# Substitutions in a minibinder against a bacterial GRAM domain

The target, a bacterial GRAM domain-containing protein, presents a site where greasy and charged groups sit side by side. Its Tyr52, Phe53, Ile56 and Leu57 surround the acidic Asp54, while Phe24, Val103 and Val104 lie near asparagines and the basic Arg87. A binder has to cover the nonpolar surface while accommodating these polar neighbors.

All structures here are computed, and whether a substitution helps or harms binding is a prediction that no measurement has checked.

Target sequence: MKIGDWWLAKQDALINETVEWSFFANRSQSANRAVGGKLFVTNKRLLFSPHYFDYILNGKIWQTELRNVRQIGVLKKGGDVFGGGLRDRLRIDLRDGQTELFVVNNLTKIVERLRSTIIEKE

Starting binder: DESEEEIYDKIIGLRYFVYIKLPAYYSVLIRKLKKTSDPEERRELVRLFIDQVRQDIRLILDIDDEEEEQ

Computed backbone of the complex, before any changes:
Amino acid sequence: MKIGDWWLAKQDALINETVEWSFFANRSQSANRAVGGKLFVTNKRLLFSPHYFDYILNGKIWQTELRNVRQIGVLKKGGDVFGGGLRDRLRIDLRDGQTELFVVNNLTKIVERLRSTIIEKE
Amino acid sequence: DESEEEIYDKIIGLRYFVYIKLPAYYSVLIRKLKKTSDPEERRELVRLFIDQVRQDIRLILDIDDEEEEQ
Repeated sequence: MKIGDWWLAKQDALINETVEWSFFANRSQSANRAVGGKLFVTNKRLLFSPHYFDYILNGKIWQTELRNVRQIGVLKKGGDVFGGGLRDRLRIDLRDGQTELFVVNNLTKIVERLRSTIIEKE
Repeated sequence: DESEEEIYDKIIGLRYFVYIKLPAYYSVLIRKLKKTSDPEERRELVRLFIDQVRQDIRLILDIDDEEEEQ
């Protein structure tokens, strides 16, 4: 079984994996490249799948297991015009020290939902 | 209530889209259409192109998608 719509780069689902929700995002792949696609929140991982045209243009699939997520926050706009710095970005800090940045709509709502789902579990 | 800076940033983002991203997407579309004669596949490619353009613009302009739809 694959995760992703017909217009996204597809990825195989893990055993007993379900997609819980998803949202459009531009991933800051580098200082000079933002990649359009969707971020999927599953019961096991975060999975970013590029939109078809960005995938052909070397947009990369990115993923991390939920337990690797240390913090969900916001990076204020600034810096790179071509990498997504024109808007405040969703910031995902991983336990290995890596940081991922995404331009999304409804940023405050998305941050709250990610925190409640991933960080603030009971 | 949008500030002048926020409006200016949106204009900058739109310029980048029009001069850089859109031509790249269009080049991919044309290349794919040259390789495909089936009418249904061609319509699907155009739909994909329009969907990518629409979503890029929505994120540049901070326009909400309908919740629960995307």

The 70-residue binder meets the site mainly through two helices, followed by an acidic tail. Each trial is compared with the parent sequence, the best design up to that point.

## Trial 1: Phe49Asn

Phe49, in the binder's second helix, rests against target Phe53. The calculation disfavors asparagine here. Asn49 still reaches Phe53, but a small polar amide is probably a poor substitute for a ring against this aromatic surface.

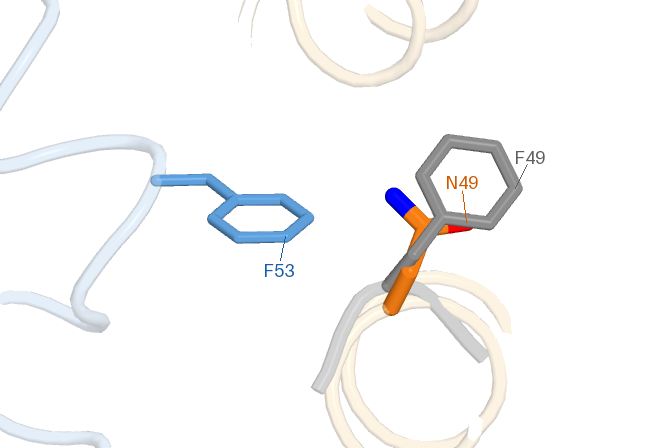
Phe49Asn beside target Phe53, with the old side chain gray, the new one orange and target residues blue. Each close-up shows one of several predicted models, with close polar atoms joined by dashes; a bond that most other predictions lack is treated as absent in the text.

## Trial 2: Asp62Glu

Asp62, in the loop after the binder's second helix, forms a salt bridge with target Arg87. Lengthening it to glutamate is neither favored nor disfavored. Glu62 keeps the bridge, suggesting that the loop accommodates either length.

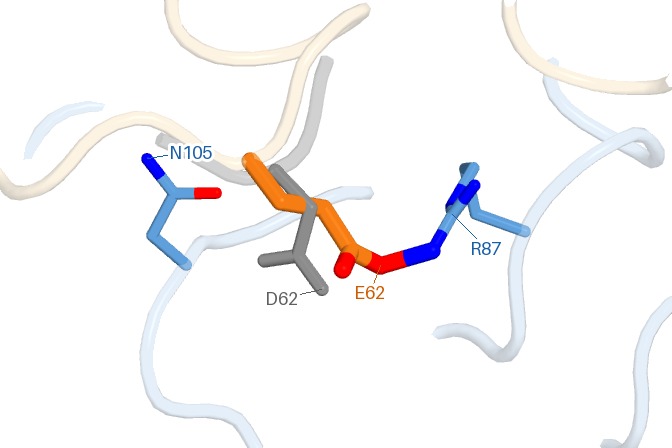
Asp62Glu with target Arg87 and Asn105.

## Trial 3: Leu59Lys

Leu59, late in the binder's second helix, contacts target Ala25, Asn26, Val104 and Asn105, and its backbone hydrogen-bonds to Arg87. Lysine is disfavored by the calculation. It keeps the backbone bond and lies against target Phe24, Val103 and Val104, where its charge is probably costly to bury.

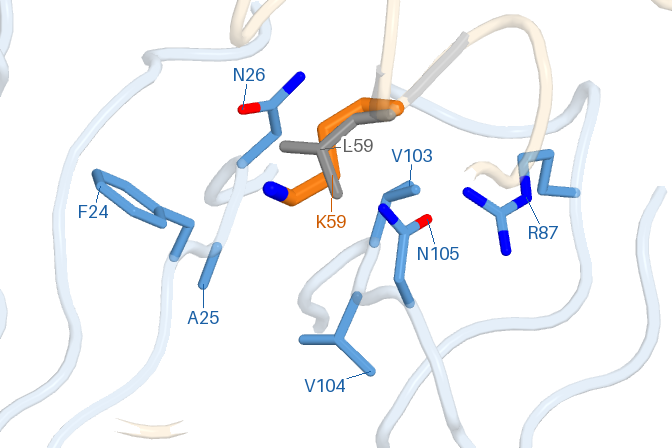
Leu59Lys among target Phe24, Ala25, Asn26, Arg87, Val103, Val104 and Asn105.

## Trial 4: Glu67Gln

Glu67, in the binder's tail, has no lasting contact with the target. The calculation is indifferent to glutamine. Gln67 finds no steady partner either, so removing the charge seems to change little.

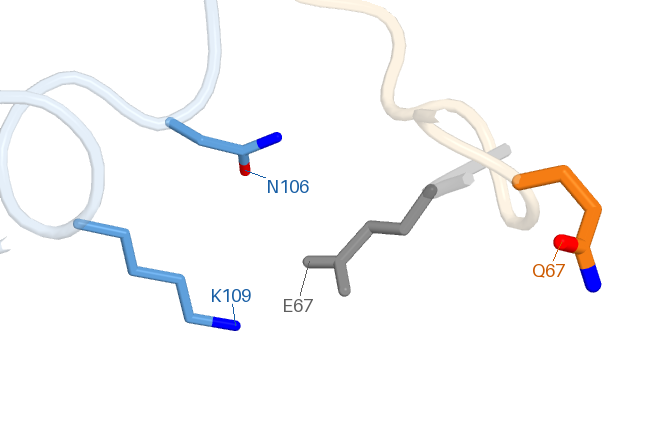
Glu67Gln near target Asn106 and Lys109.

## Trial 5: Asp56Gln

Asp56, in the binder's second helix, sits close to the like charge of target Asp54. Glutamine is favored by the calculation, and this design becomes the parent sequence.

Gln56 hydrogen-bonds to target Asn26. The binder's tail also engages the target, with Glu68 pairing backbones with Ser22, Glu69 bridging to Arg113 and Gln70 touching Val19, although binder Gln52 loses contact with target Phe53. Relief of charge repulsion is the likely benefit, since the neutral amide remains polar without repelling Asp54.

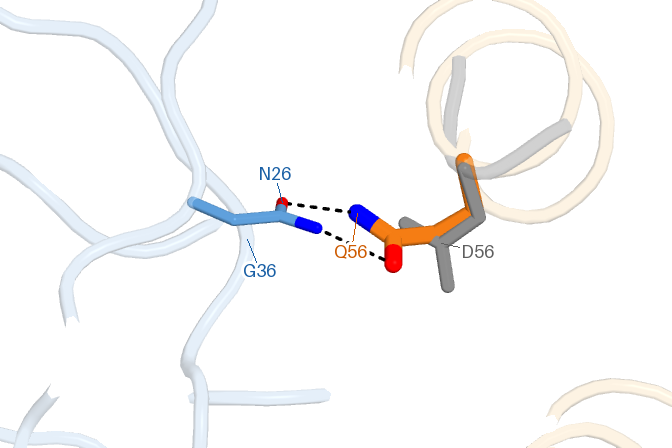
Asp56Gln with target Asn26 and Gly36.

## Trial 6: Asp62Asn

Binder Asp62 still forms its salt bridge with target Arg87. Asparagine leaves the prediction about level. Asn62 hydrogen-bonds to the same arginine, and binder Gln52 regains target Phe53. A full negative charge appears unnecessary here.

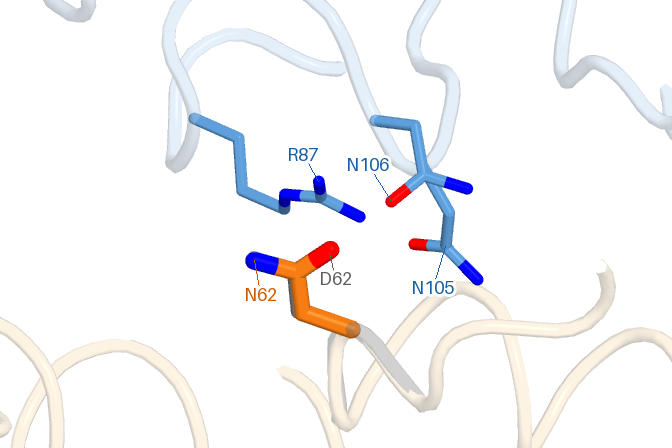
Asp62Asn with target Arg87, Asn105 and Asn106.

## Trial 7: Gln70Lys

The binder's last residue, Gln70, touches target Val19 and pairs backbones with Glu20. Lysine is neither favored nor disfavored. Lys70 has no stable contact, and binder Glu68 loses its pairing with target Ser22, which suggests that these tail contacts contribute little.

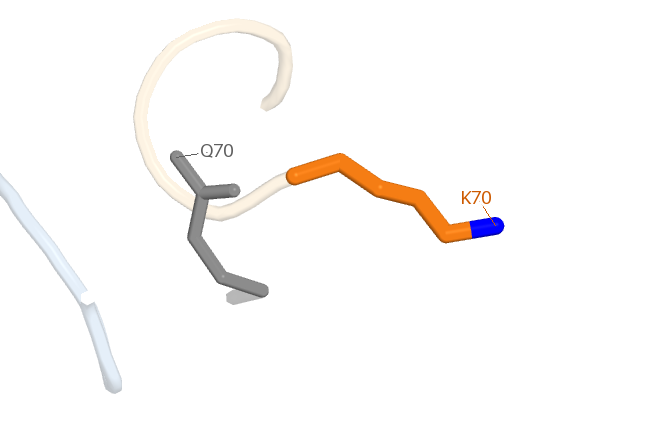
Gln70Lys, with the old binder laid onto the new pose and no target residue close enough to draw.

## Trial 8: Glu5Lys

Glu5, early in the binder's first helix, makes a salt bridge with target Lys77. Reversing the charge draws no clear preference from the calculation. Lys5 only grazes Lys77, and at this edge of the site the two flexible side chains can probably avoid each other.

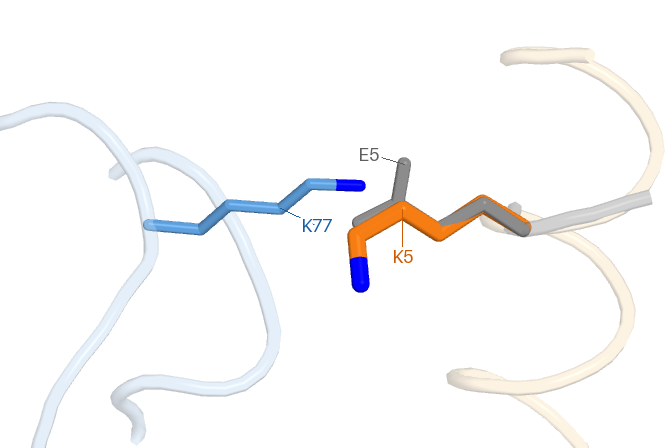
Glu5Lys beside target Lys77.

## Trial 9: Glu67Arg

In the current parent sequence, binder Glu67 brushes target Ser22, Lys109, Ile110 and Arg113. Arginine makes no appreciable difference to the prediction. Arg67 skims target Phe24, while binder Glu68 lets go of target Ser22 and Lys38, and binder Gln70 leaves Val19. The tail again seems to shift at little cost.

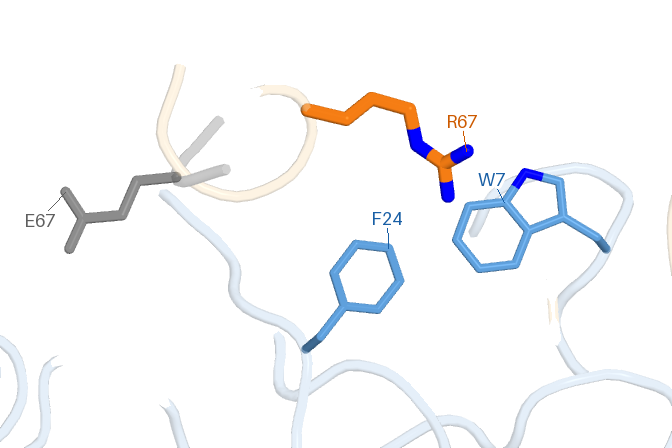
Glu67Arg with target Trp7 and Phe24, the old binder laid onto the new pose.

## Trial 10: Asp64Ala

Asp64, in the binder's loop, hydrogen-bonds to target Asn106. The calculation treats alanine as about equivalent. Ala64 makes only glancing contact with target Asn105 and Asn106, and the tail loses its salt bridges to target Lys38 and Arg113. These polar interactions may be worth little because water competes for them.

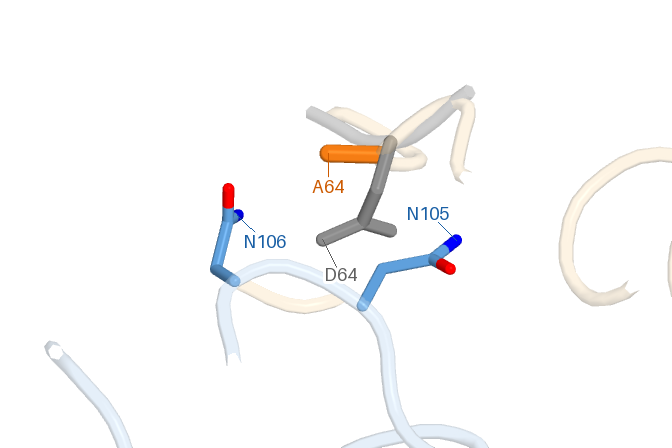
Asp64Ala with target Asn105 and Asn106.

## Trial 11: Leu59Phe

Binder Leu59 now contacts target Ala25, Asn26 and Val104, with its backbone bonded to Arg87. The calculation favors phenylalanine, and the substitution is carried into the parent sequence.

Phe59 spreads across target Phe24, Ala25, Val103, Val104 and Asn105, and its backbone bond moves to Asn105. Binder Arg47 and Asp51 gain contact with target Trp6, while binder Gln56 loses its bond to Asn26. Lysine also reached Phe24 and Val103, so the advantage probably comes from covering them with a broad, uncharged ring.

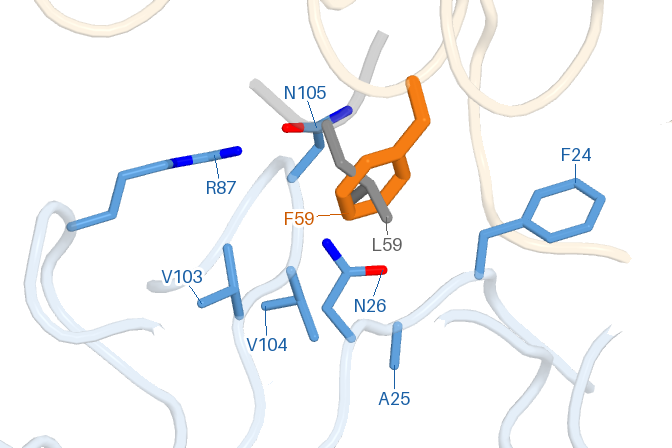
Leu59Phe among target Phe24, Ala25, Asn26, Arg87, Val103, Val104 and Asn105.

## Trial 12: Glu69Gln

Glu69, in the binder's tail, forms a salt bridge with target Arg113. With glutamine, the prediction is essentially unchanged. Gln69 has no persistent partner and neighboring tail contacts lapse, so this bridge too appears dispensable.

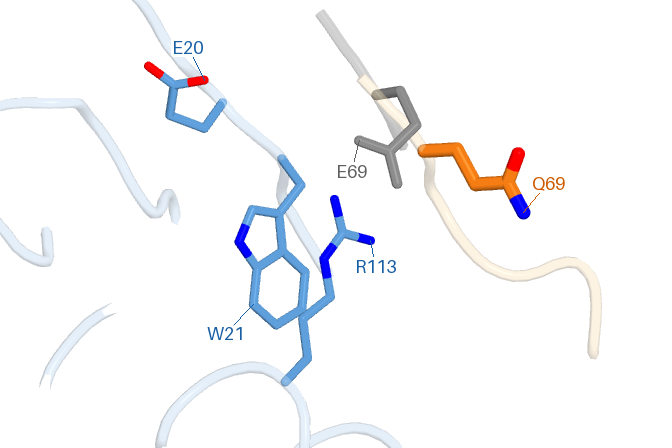
Glu69Gln near target Glu20, Trp21 and Arg113.

## Trial 13: Tyr25Leu

Tyr25, in the binder's first helix, lies against target Phe53, Asp54 and Leu57 and hydrogen-bonds to Asp54. Leucine is strongly disfavored by the calculation. Leu25 reaches only Phe53, and binder Lys32 loses contact with target Tyr52. The shorter side chain probably leaves nonpolar surface uncovered, and it has no hydroxyl to offer Asp54.

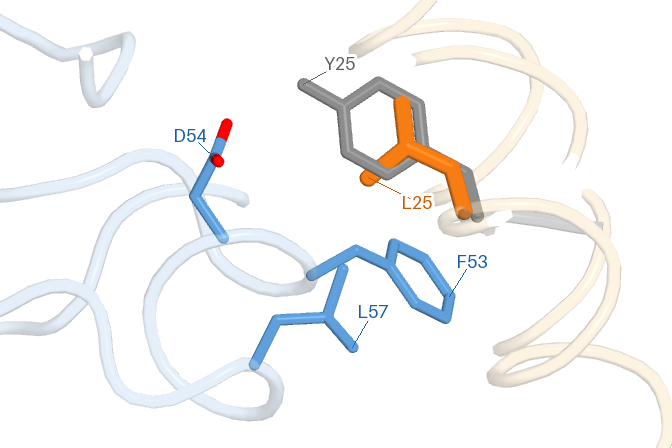
Tyr25Leu with target Phe53, Asp54 and Leu57.

## Trial 14: Tyr25Arg

Arginine replaces the same binder tyrosine, which spans target Phe53, Asp54 and Leu57. The calculation disfavors it by a wide margin. Arg25 touches Phe53 and Leu57 and forms a salt bridge with Asp54, but it also approaches the positive charge of target Arg33. Binder Gln52 loses its bonds to the backbone of target Tyr52 and Phe53. Taken with leucine, this suggests that the position needs tyrosine's combination of a flat ring and a neutral hydrogen-bond donor.

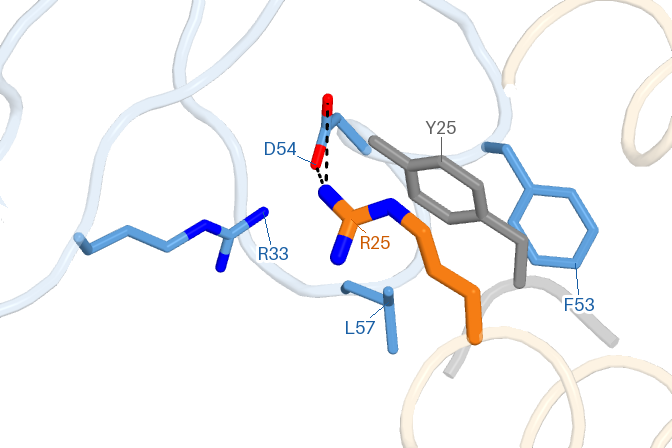
Tyr25Arg with target Arg33, Phe53, Asp54 and Leu57.

## Trial 15: Lys32Arg

Lys32, further along the binder's first helix, leans on target Tyr52 and Ile56. Arginine is neither favored nor disfavored. Arg32 keeps the Ile56 contact and hydrogen-bonds to Tyr52, so either long, basic side chain seems to serve.

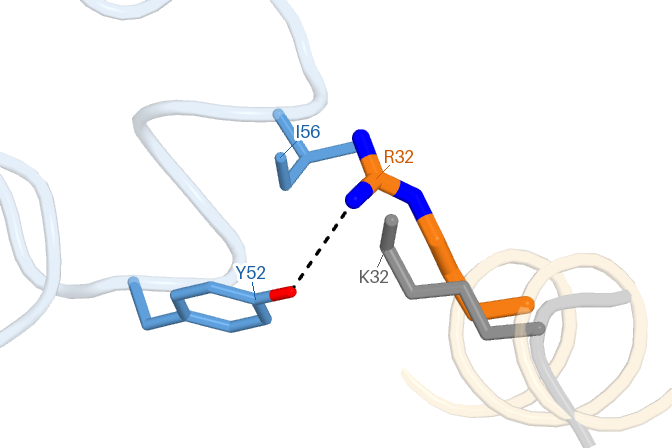
Lys32Arg with target Tyr52 and Ile56.

## Trial 16: Phe49Tyr

Binder Phe49 still sits against target Phe53. The calculation rates tyrosine about the same. Tyr49 preserves the contact, which, alongside the asparagine result, suggests that the ring matters and an added hydroxyl does not.

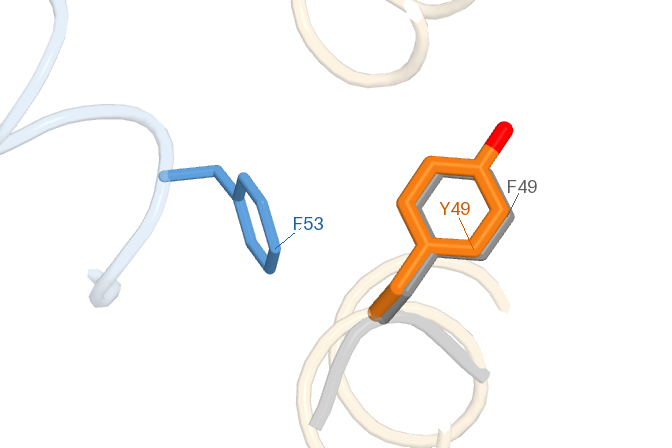
Phe49Tyr beside target Phe53.

## The resulting design

The best design overall carries Asp56Gln/Leu59Phe. It is strongly favored over the starting binder by the calculation, and its interface is predicted with confidence.

Final binder: DESEEEIYDKIIGLRYFVYIKLPAYYSVLIRKLKKTSDPEERRELVRLFIDQVRQQIRFILDIDDEEEEQ

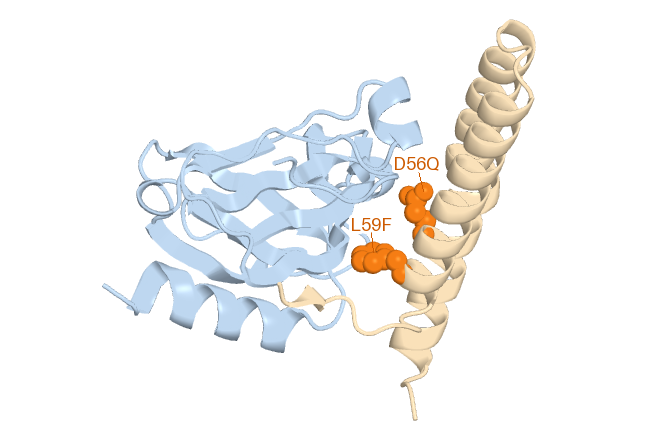
The final complex, with the target pale blue, the binder pale orange and the side chains changed by Asp56Gln/Leu59Phe as orange spheres.

## What this target wants from a binder

The predictions favor aromatic side chains at the binder's main nonpolar contacts. Position 25 prefers tyrosine, which covers target Phe53 and Leu57 while hydrogen-bonding to Asp54. Position 49 accepts phenylalanine or tyrosine against target Phe53, and position 59 prefers phenylalanine over target Phe24, Val103 and Val104. At binder position 56, near target Asp54, neutral glutamine is favored over aspartate.

Binder Val28, Leu29, Leu48 and Gln52 also contact the target helix around Tyr52 and Phe53, but their importance is untested. The substitutions tried at binder positions 5, 32, 62 and 64 and in the tail leave predicted binding about the same, even when salt bridges disappear.

The predictions argue against leucine or arginine at binder position 25, a small polar residue at 49, an acid at 56 and a buried positive charge at 59.